Designing an antibody Fv against HigA

The surface this antibody covers on HigA, the killer suppression protein from Mycobacteriaceae, runs from a helix rich in alanine and valine, across a stretch of mixed acidic and hydrophobic residues, to a loop from farther along the chain that carries threonines and another aspartate.

Target sequence: MARLTASARVMQRDLGALRARKLAVRLAALRAVDFAVDLLPLPGRWHVLAGNWKGHMSADLDHPYRLLVRPREPAPLTGDGGIDWTATTAMTVVGIVDTH

Starting antibody: VH: QVQLQQSDAELVKPGASVKISCKASGYTFALYLMHWAKQKPEQGLEWIGYIFPLIDFIKYNEKFKGKATLTADKSSSTAYMQLNSLTSEDSAVYFCKRSSLPHWGQGTTLTVSS VL: DIQMTQSPASLSVSVGETVTITCRASENIGRYLAWYQQKQGKSPQLLVYAVSRLADGVPSRFSGSGSGTQYSLKINSLQSEDFGSYYCQHNLGFPPTFGGGTRLEIK

Every structure and outcome here is a computed prediction, and none has been tested by experiment. HC and LC mark the antibody's heavy and light chains, each numbered sequentially from its first residue. Each design is made from, and compared with, the template, meaning the best design so far.

HC L33, in CDR-H1, rests against target L42. Should HC L33F be avoided in the starting antibody?

Result: Yes, predicted binding drops, and the template stays. The antibody cannot be placed reliably on the target, so there are no new contacts to read. The larger ring may fit poorly among its present neighbours.

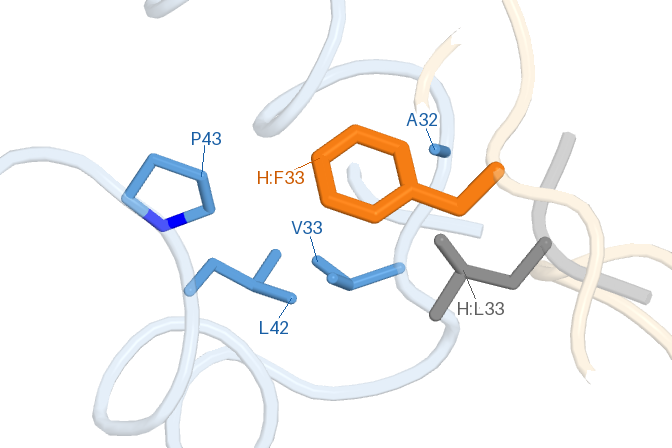
HC L33F, with the old side chain in gray, the new one in orange, and target A32, V33, L42 and P43 in blue. Throughout, dashed lines are the polar contacts of just the one model drawn; the discussion ignores those that don't recur across predictions.

While HC L33 meets target L42, HC S99 in CDR-H3 hydrogen bonds to the backbone of target A32, and LC Y32 in CDR-L1 lies against target V37 and T86. If the antibody carried HC L33F/S99G and LC Y32V, would its predicted binding get stronger?

Result: No, it is expected to weaken instead, and no dependable pose emerges. Losing the serine hydroxyl or the tyrosine ring could matter, but the three mutations cannot be judged separately.

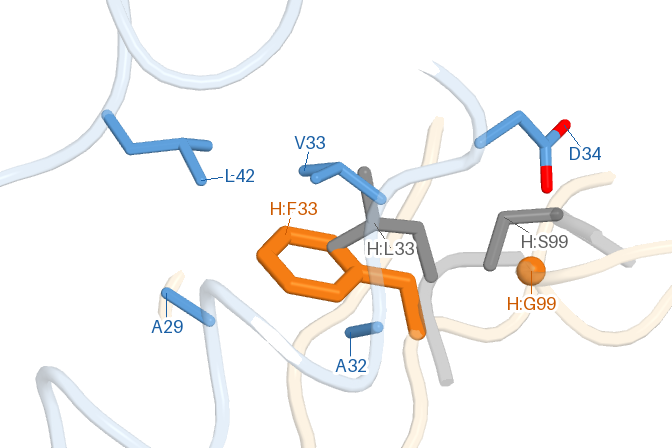
HC L33F/S99G with target A29, A32, V33, D34 and L42.

LC N91, in CDR-L3, only grazes target V37 and D38. Weaker or stronger in the prediction: the antibody with LC N91K?

Result: Neither, and the template keeps its asparagine. Lysine could in principle pair with an aspartate, but here it just brushes the same residues and forms no salt bridge.

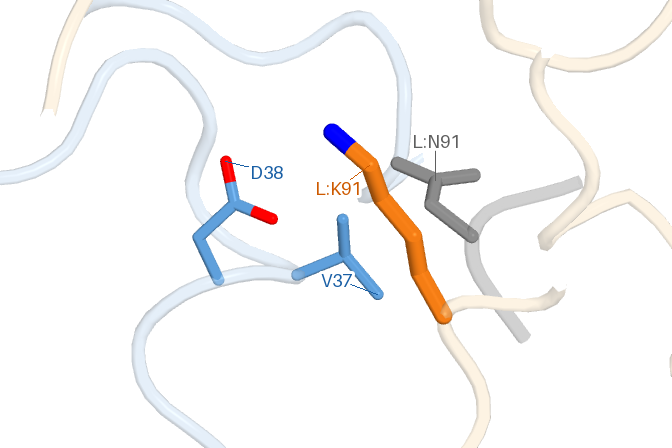
LC N91K with target V37 and D38.

LC Y49, a framework residue, sits against target F35 and A87. Is predicted binding preserved, improved, or reduced following LC Y49W?

Result: Reduced, and the modelled placement becomes uncertain. Tryptophan's double ring may be too bulky for the space that tyrosine occupies.

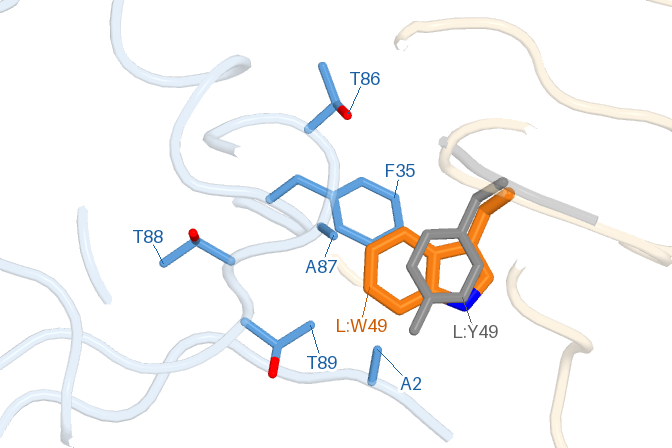
LC Y49W laid onto the template's pose, with target F35, T86 and A87 among the residues shown.

HC S99 offers its small polar side chain to the backbone of target A32. Should HC S99Y be avoided?

Result: Yes, computed binding falls, with no trustworthy pose. Tyrosine also has a hydroxyl, but carries it at the far end of a ring, probably too far out to make the same hydrogen bond.

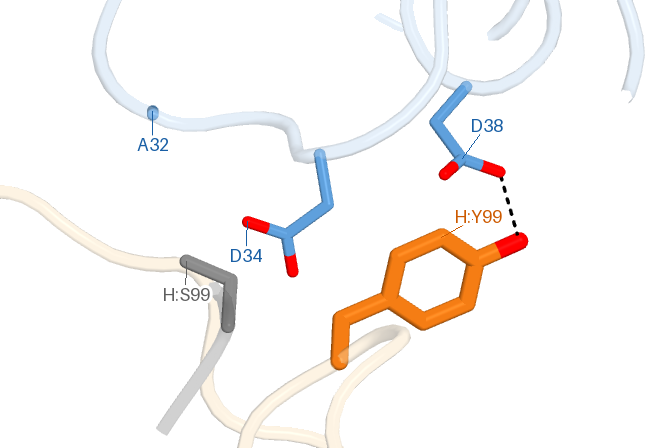
HC S99Y with target A32, D34 and D38.

LC R53, in CDR-L2, forms a salt bridge with target D84, hydrogen bonds to the backbone of target L77 and leans on target A87. LC Y49 meets target F35 and A87, and LC N91 skims target V37 and D38. Would LC Y49D/R53I/N91Y strengthen predicted binding?

Result: No, it weakens in the prediction, and the pose is unresolved. Adding a negative charge and removing a positive one may suit this acidic surface poorly, though the changes in shape could matter as much.

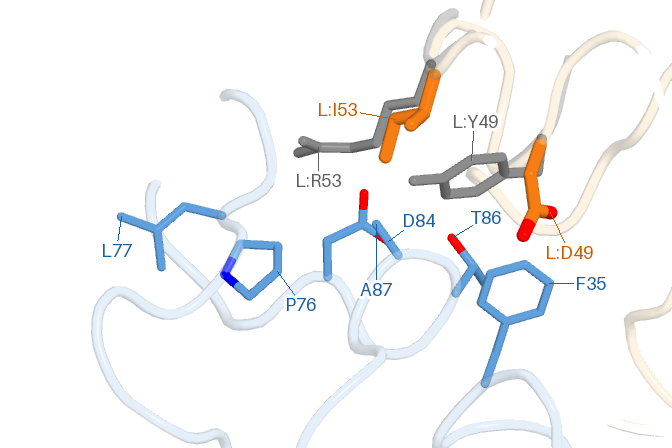
LC Y49D/R53I laid onto the template's pose, with target F35, L77, D84 and A87 among the residues shown.

LC R31, in CDR-L1, lies along target T78 and, like LC R53, pairs with target D84. Weaker or stronger: the antibody with LC R31G/R53I?

Result: Weaker, as predicted, with no reliable placement. Removing both arginines takes away both salt bridge partners of target D84, a plausible cause that leaves open whether either arginine alone could be spared.

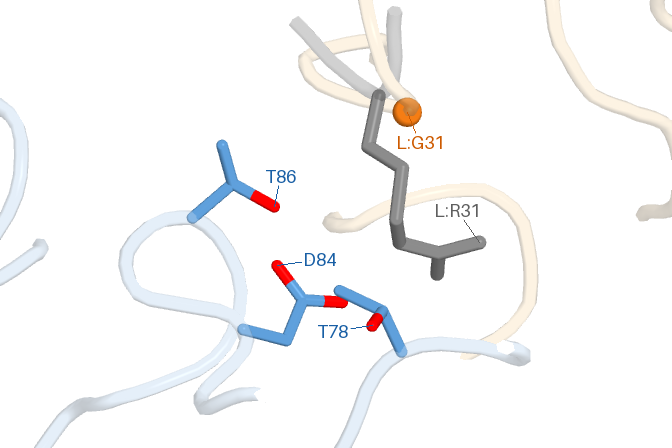
LC R31G with target T78, D84 and T86.

HC S100, in CDR-H3, hydrogen bonds to target D34 through its own backbone. Is predicted binding preserved, improved, or reduced following HC S100Q?

Result: Improved, and this design becomes the template. Glutamine keeps that bond, adds hydrogen bonds to the backbone of target R31 and V33, and settles against target A32 and V33. Its longer reach likely lets it use backbone groups that serine could not, outweighing the lost contact between HC L33 and target L42.

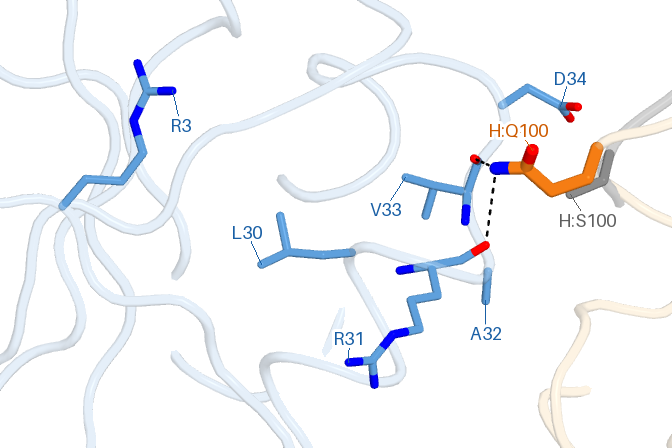
HC S100Q with target R31, A32, V33 and D34 among the residues shown.

In the new template, LC R53 still engages target L77, D84 and A87. Should LC R53Y be avoided?

Result: Not necessarily; it is predicted to be neutral, and the template stays. Tyrosine holds no lasting contact with the target, so the contacts do not explain why so little changes. Perhaps LC R31 is partner enough for target D84.

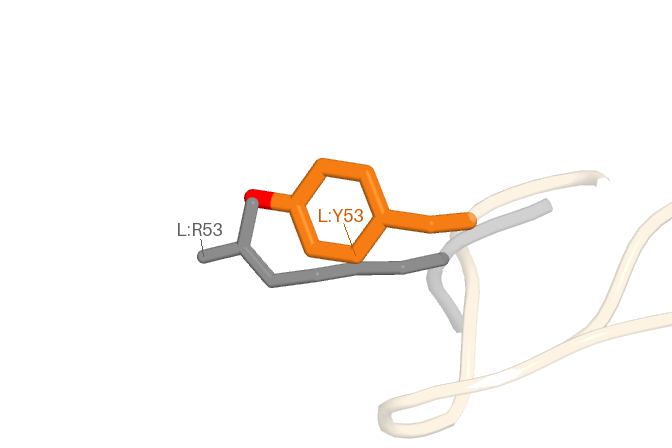
LC R53Y, with the template laid onto the new pose and no target residue near enough to be drawn.

HC F57, in CDR-H2, covers target L42 and P43. If the antibody carried HC F57G, would its predicted binding get stronger?

Result: No, it is expected to become far weaker, and no credible pose remains. Glycine leaves no side chain to cover this hydrophobic patch, and it may also loosen the antibody loop.

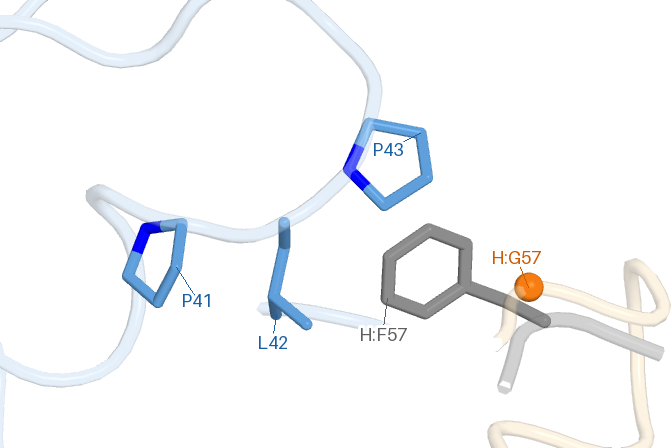
HC F57G with target P41, L42 and P43.

HC L33 now touches target A32. HC F52, in CDR-H2, lies over the target helix at A28, A29 and A32, and LC Y32 meets target V37 and T86. Weaker or stronger: the antibody with HC L33F/F52L and LC Y32N?

Result: Far weaker in the prediction, without a dependable pose. Small alanines leave room for a broad ring, so losing HC F52 is a reasonable suspect, but this design does not isolate it.

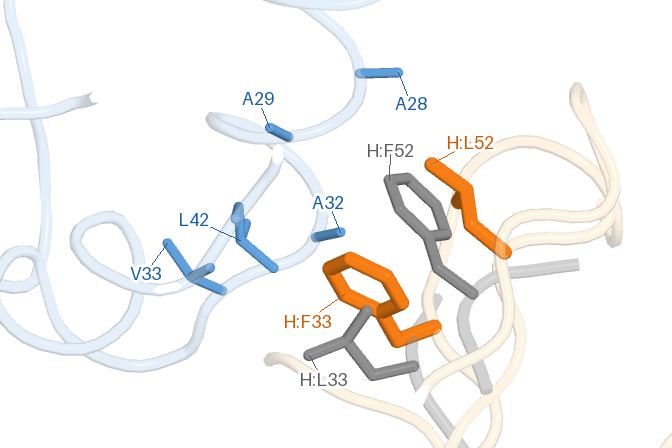
HC L33F/F52L with target A28, A29, A32, V33 and L42.

HC F52 makes only nonpolar contact with those same target alanines. Is predicted binding preserved, improved, or reduced following HC F52Y?

Result: Preserved, and the template keeps phenylalanine. Tyrosine stays on target A32 and hydrogen bonds to the backbone of target A29, but no longer packs closely on A28 and A29. The gain and the loss appear to cancel.

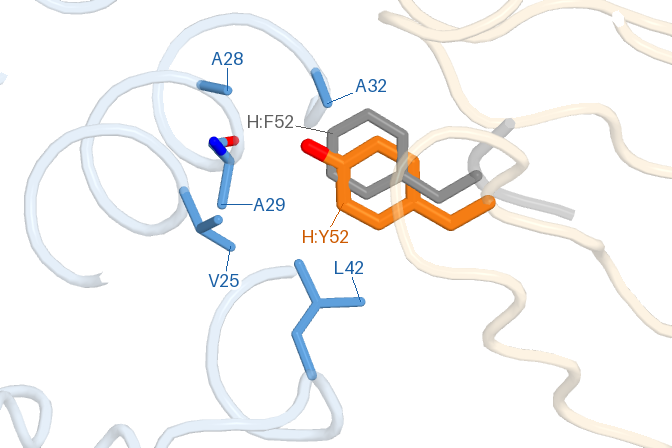
HC F52Y with target V25, A28, A29, A32 and L42.

HC L54, in CDR-H2, scarcely reaches target A28. LC Y49 sits on target F35 and A87, and LC R53 engages target L77, D84 and A87. Should HC L54F with LC Y49V/R53F be avoided?

Result: Yes, predicted binding drops. HC F54 gains packing against target V25 and A28, but LC V49 keeps only target F35, LC F53 finds no stable partner, and LC R31 slips off target T78. The light chain's losses seem to outweigh the heavy chain's gain.

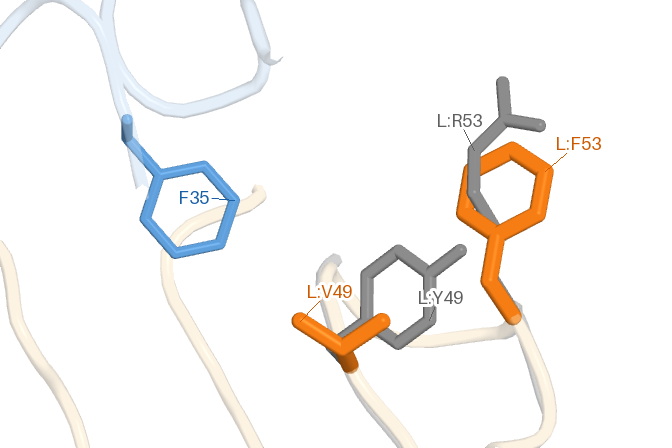
LC Y49V/R53F with target F35, the template laid onto the new pose.

LC Y32 rests on target V37 and T86, LC N91 grazes target V37 and D38, and its CDR-L3 neighbour LC L92 makes no consistent contact. If the antibody carried LC Y32N/N91K/L92E, would its predicted binding get stronger?

Result: Yes, it is computed to get stronger, and all three mutations join the template. LC K91 forms a salt bridge with target D38, LC N32 keeps only target T86, and LC E92 has no steady partner on the target. The same lysine made no bridge when tried alone in the starting antibody, so its surroundings seem to matter. A smaller residue at LC 32 may give it room.

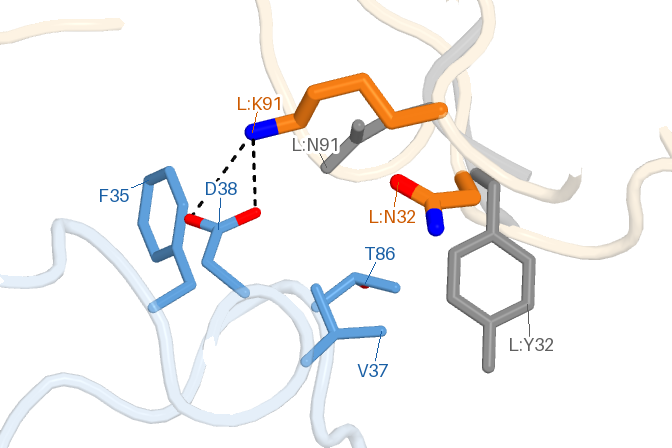
LC Y32N/N91K with target F35, V37, D38 and T86.

In this template HC L33 has no lasting contact with the target, while HC F57 covers target L42 and P43. Weaker or stronger: the antibody with HC L33F/F57L?

Result: Stronger by prediction, and the pair is carried forward. HC F33 nestles against target A32, V33 and L42, and HC L57 keeps target P43. Elsewhere, LC R31 gains target T86 and HC I55 loses target P43. Every earlier design with HC L33F fared worse, so the ring probably depends on its setting. Trimming HC 57 may free space around target L42, though the mutations already adopted may also help.

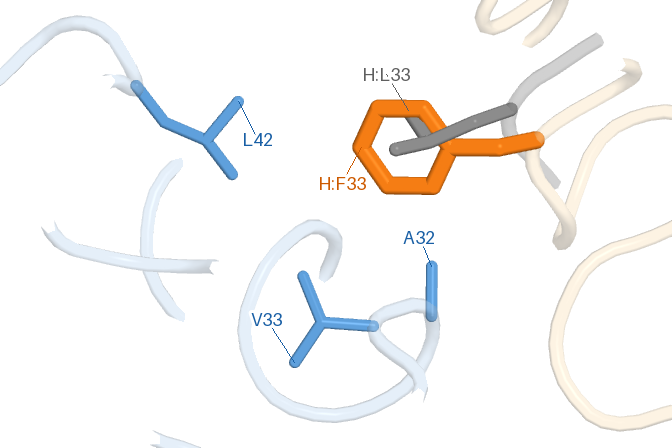
HC L33F with target A32, V33 and L42.

Through these changes LC R53 has kept its hold on target L77, D84 and A87. Is predicted binding preserved, improved, or reduced following LC R53Y in this template?

Result: Preserved, and arginine stays. Tyrosine touches only target A87, and LC R31 loses target T78. Once again, the polar contacts of LC R53 seem to count for less than the structure suggests.

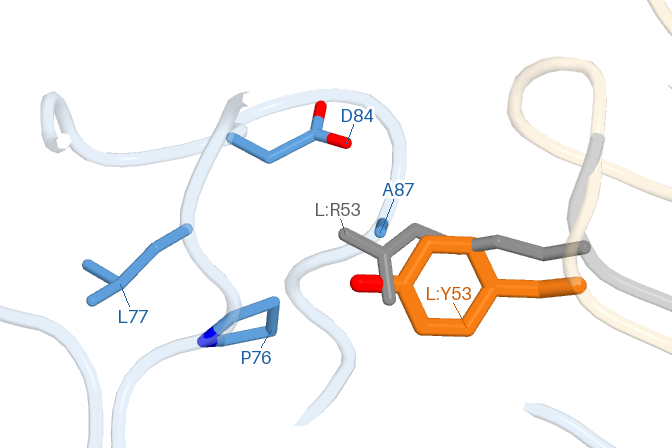
LC R53Y with target P76, L77, D84 and A87.

HC F33 sits among target A32, V33 and L42. In CDR-H2, HC Y50 now only brushes target L42, as HC L54 does target A28. Should HC F33Y/Y50G/L54V be avoided?

Result: Yes, predicted binding drops sharply, and the antibody has no reliable placement. A hydroxyl at HC 33 may be unwelcome in a hydrophobic spot, and glycine at HC 50 may remove support for nearby side chains. No single mutation can be blamed.

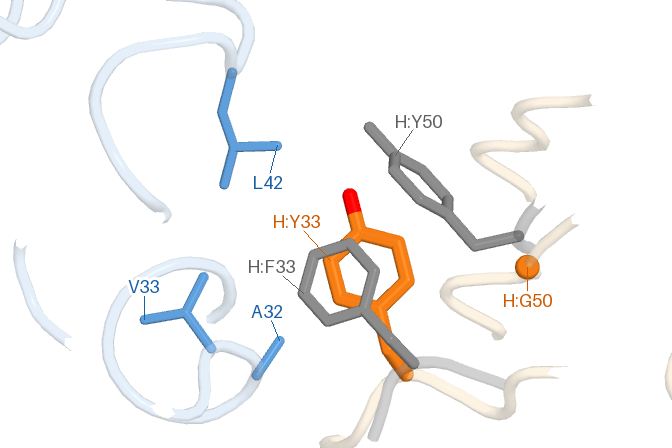
HC F33Y/Y50G with target A32, V33 and L42.

HC S99 still hydrogen bonds to the backbone of target A32. If the antibody carried HC S99G alone, would its predicted binding get stronger?

Result: No, it is expected to weaken, so serine stays. Glycine merely skims target D34. HC Q100 loses its bonds to the backbone of target R31 and A32, and HC F33 loses target V33. New packing of HC Q100 on target F35 and D38, and a bond from the HC L101 backbone to target D34, do not compensate. The serine probably holds CDR-H3 in position for its neighbours.

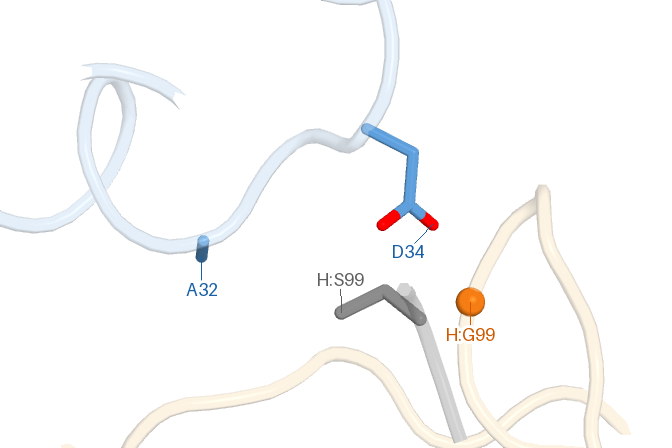
HC S99G with target A32 and D34.

The best design overall carries HC L33F/F57L/S100Q and LC Y32N/N91K/L92E. It is predicted to bind far better than the starting antibody, and its interface is modelled with confidence.

Final antibody: VH: QVQLQQSDAELVKPGASVKISCKASGYTFALYFMHWAKQKPEQGLEWIGYIFPLIDLIKYNEKFKGKATLTADKSSSTAYMQLNSLTSEDSAVYFCKRSQLPHWGQGTTLTVSS VL: DIQMTQSPASLSVSVGETVTITCRASENIGRNLAWYQQKQGKSPQLLVYAVSRLADGVPSRFSGSGSGTQYSLKINSLQSEDFGSYYCQHKEGFPPTFGGGTRLEIK

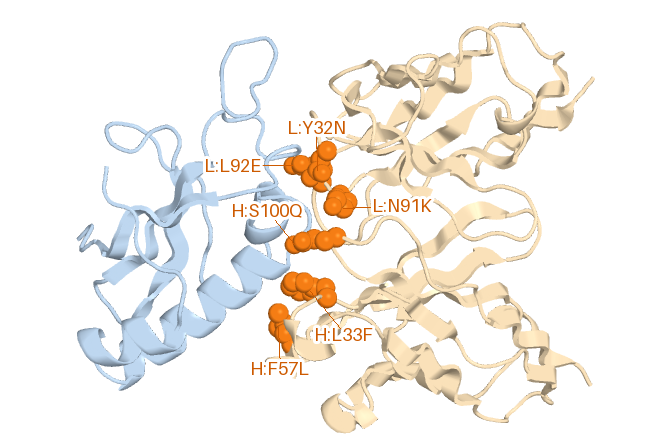
The whole final complex, with HigA in pale blue, the antibody in pale orange and the side chains that differ from the start as orange spheres.

At the centre of this site, the predictions favor polar side chains that reach the target backbone from R31 to V33: a small serine at HC 99 and a longer glutamine at HC 100. Beside them they favor hydrophobic cover, with phenylalanine or tyrosine at HC 52 over the target's helical alanines, and phenylalanine at HC 33 paired with leucine at HC 57 over target L42 and P43. HC I55 on target V25 and LC A50 on target T86 and A87 also belong to the interface, but neither is varied here.

On the light chain, the predictions favor positive charge facing the target's aspartates: lysine at LC 91 for D38, in the company of LC N32 and E92, and probably at least one arginine for D84. LC R31 supplies one, and LC 53 tolerates tyrosine. LC 49 is best left as tyrosine against target F35 and A87.

They disfavor glycine at HC 57, glycine or tyrosine at HC 99, tryptophan at LC 49, removing LC R31 and R53 together, and adding HC L33F to an otherwise unchanged starting antibody.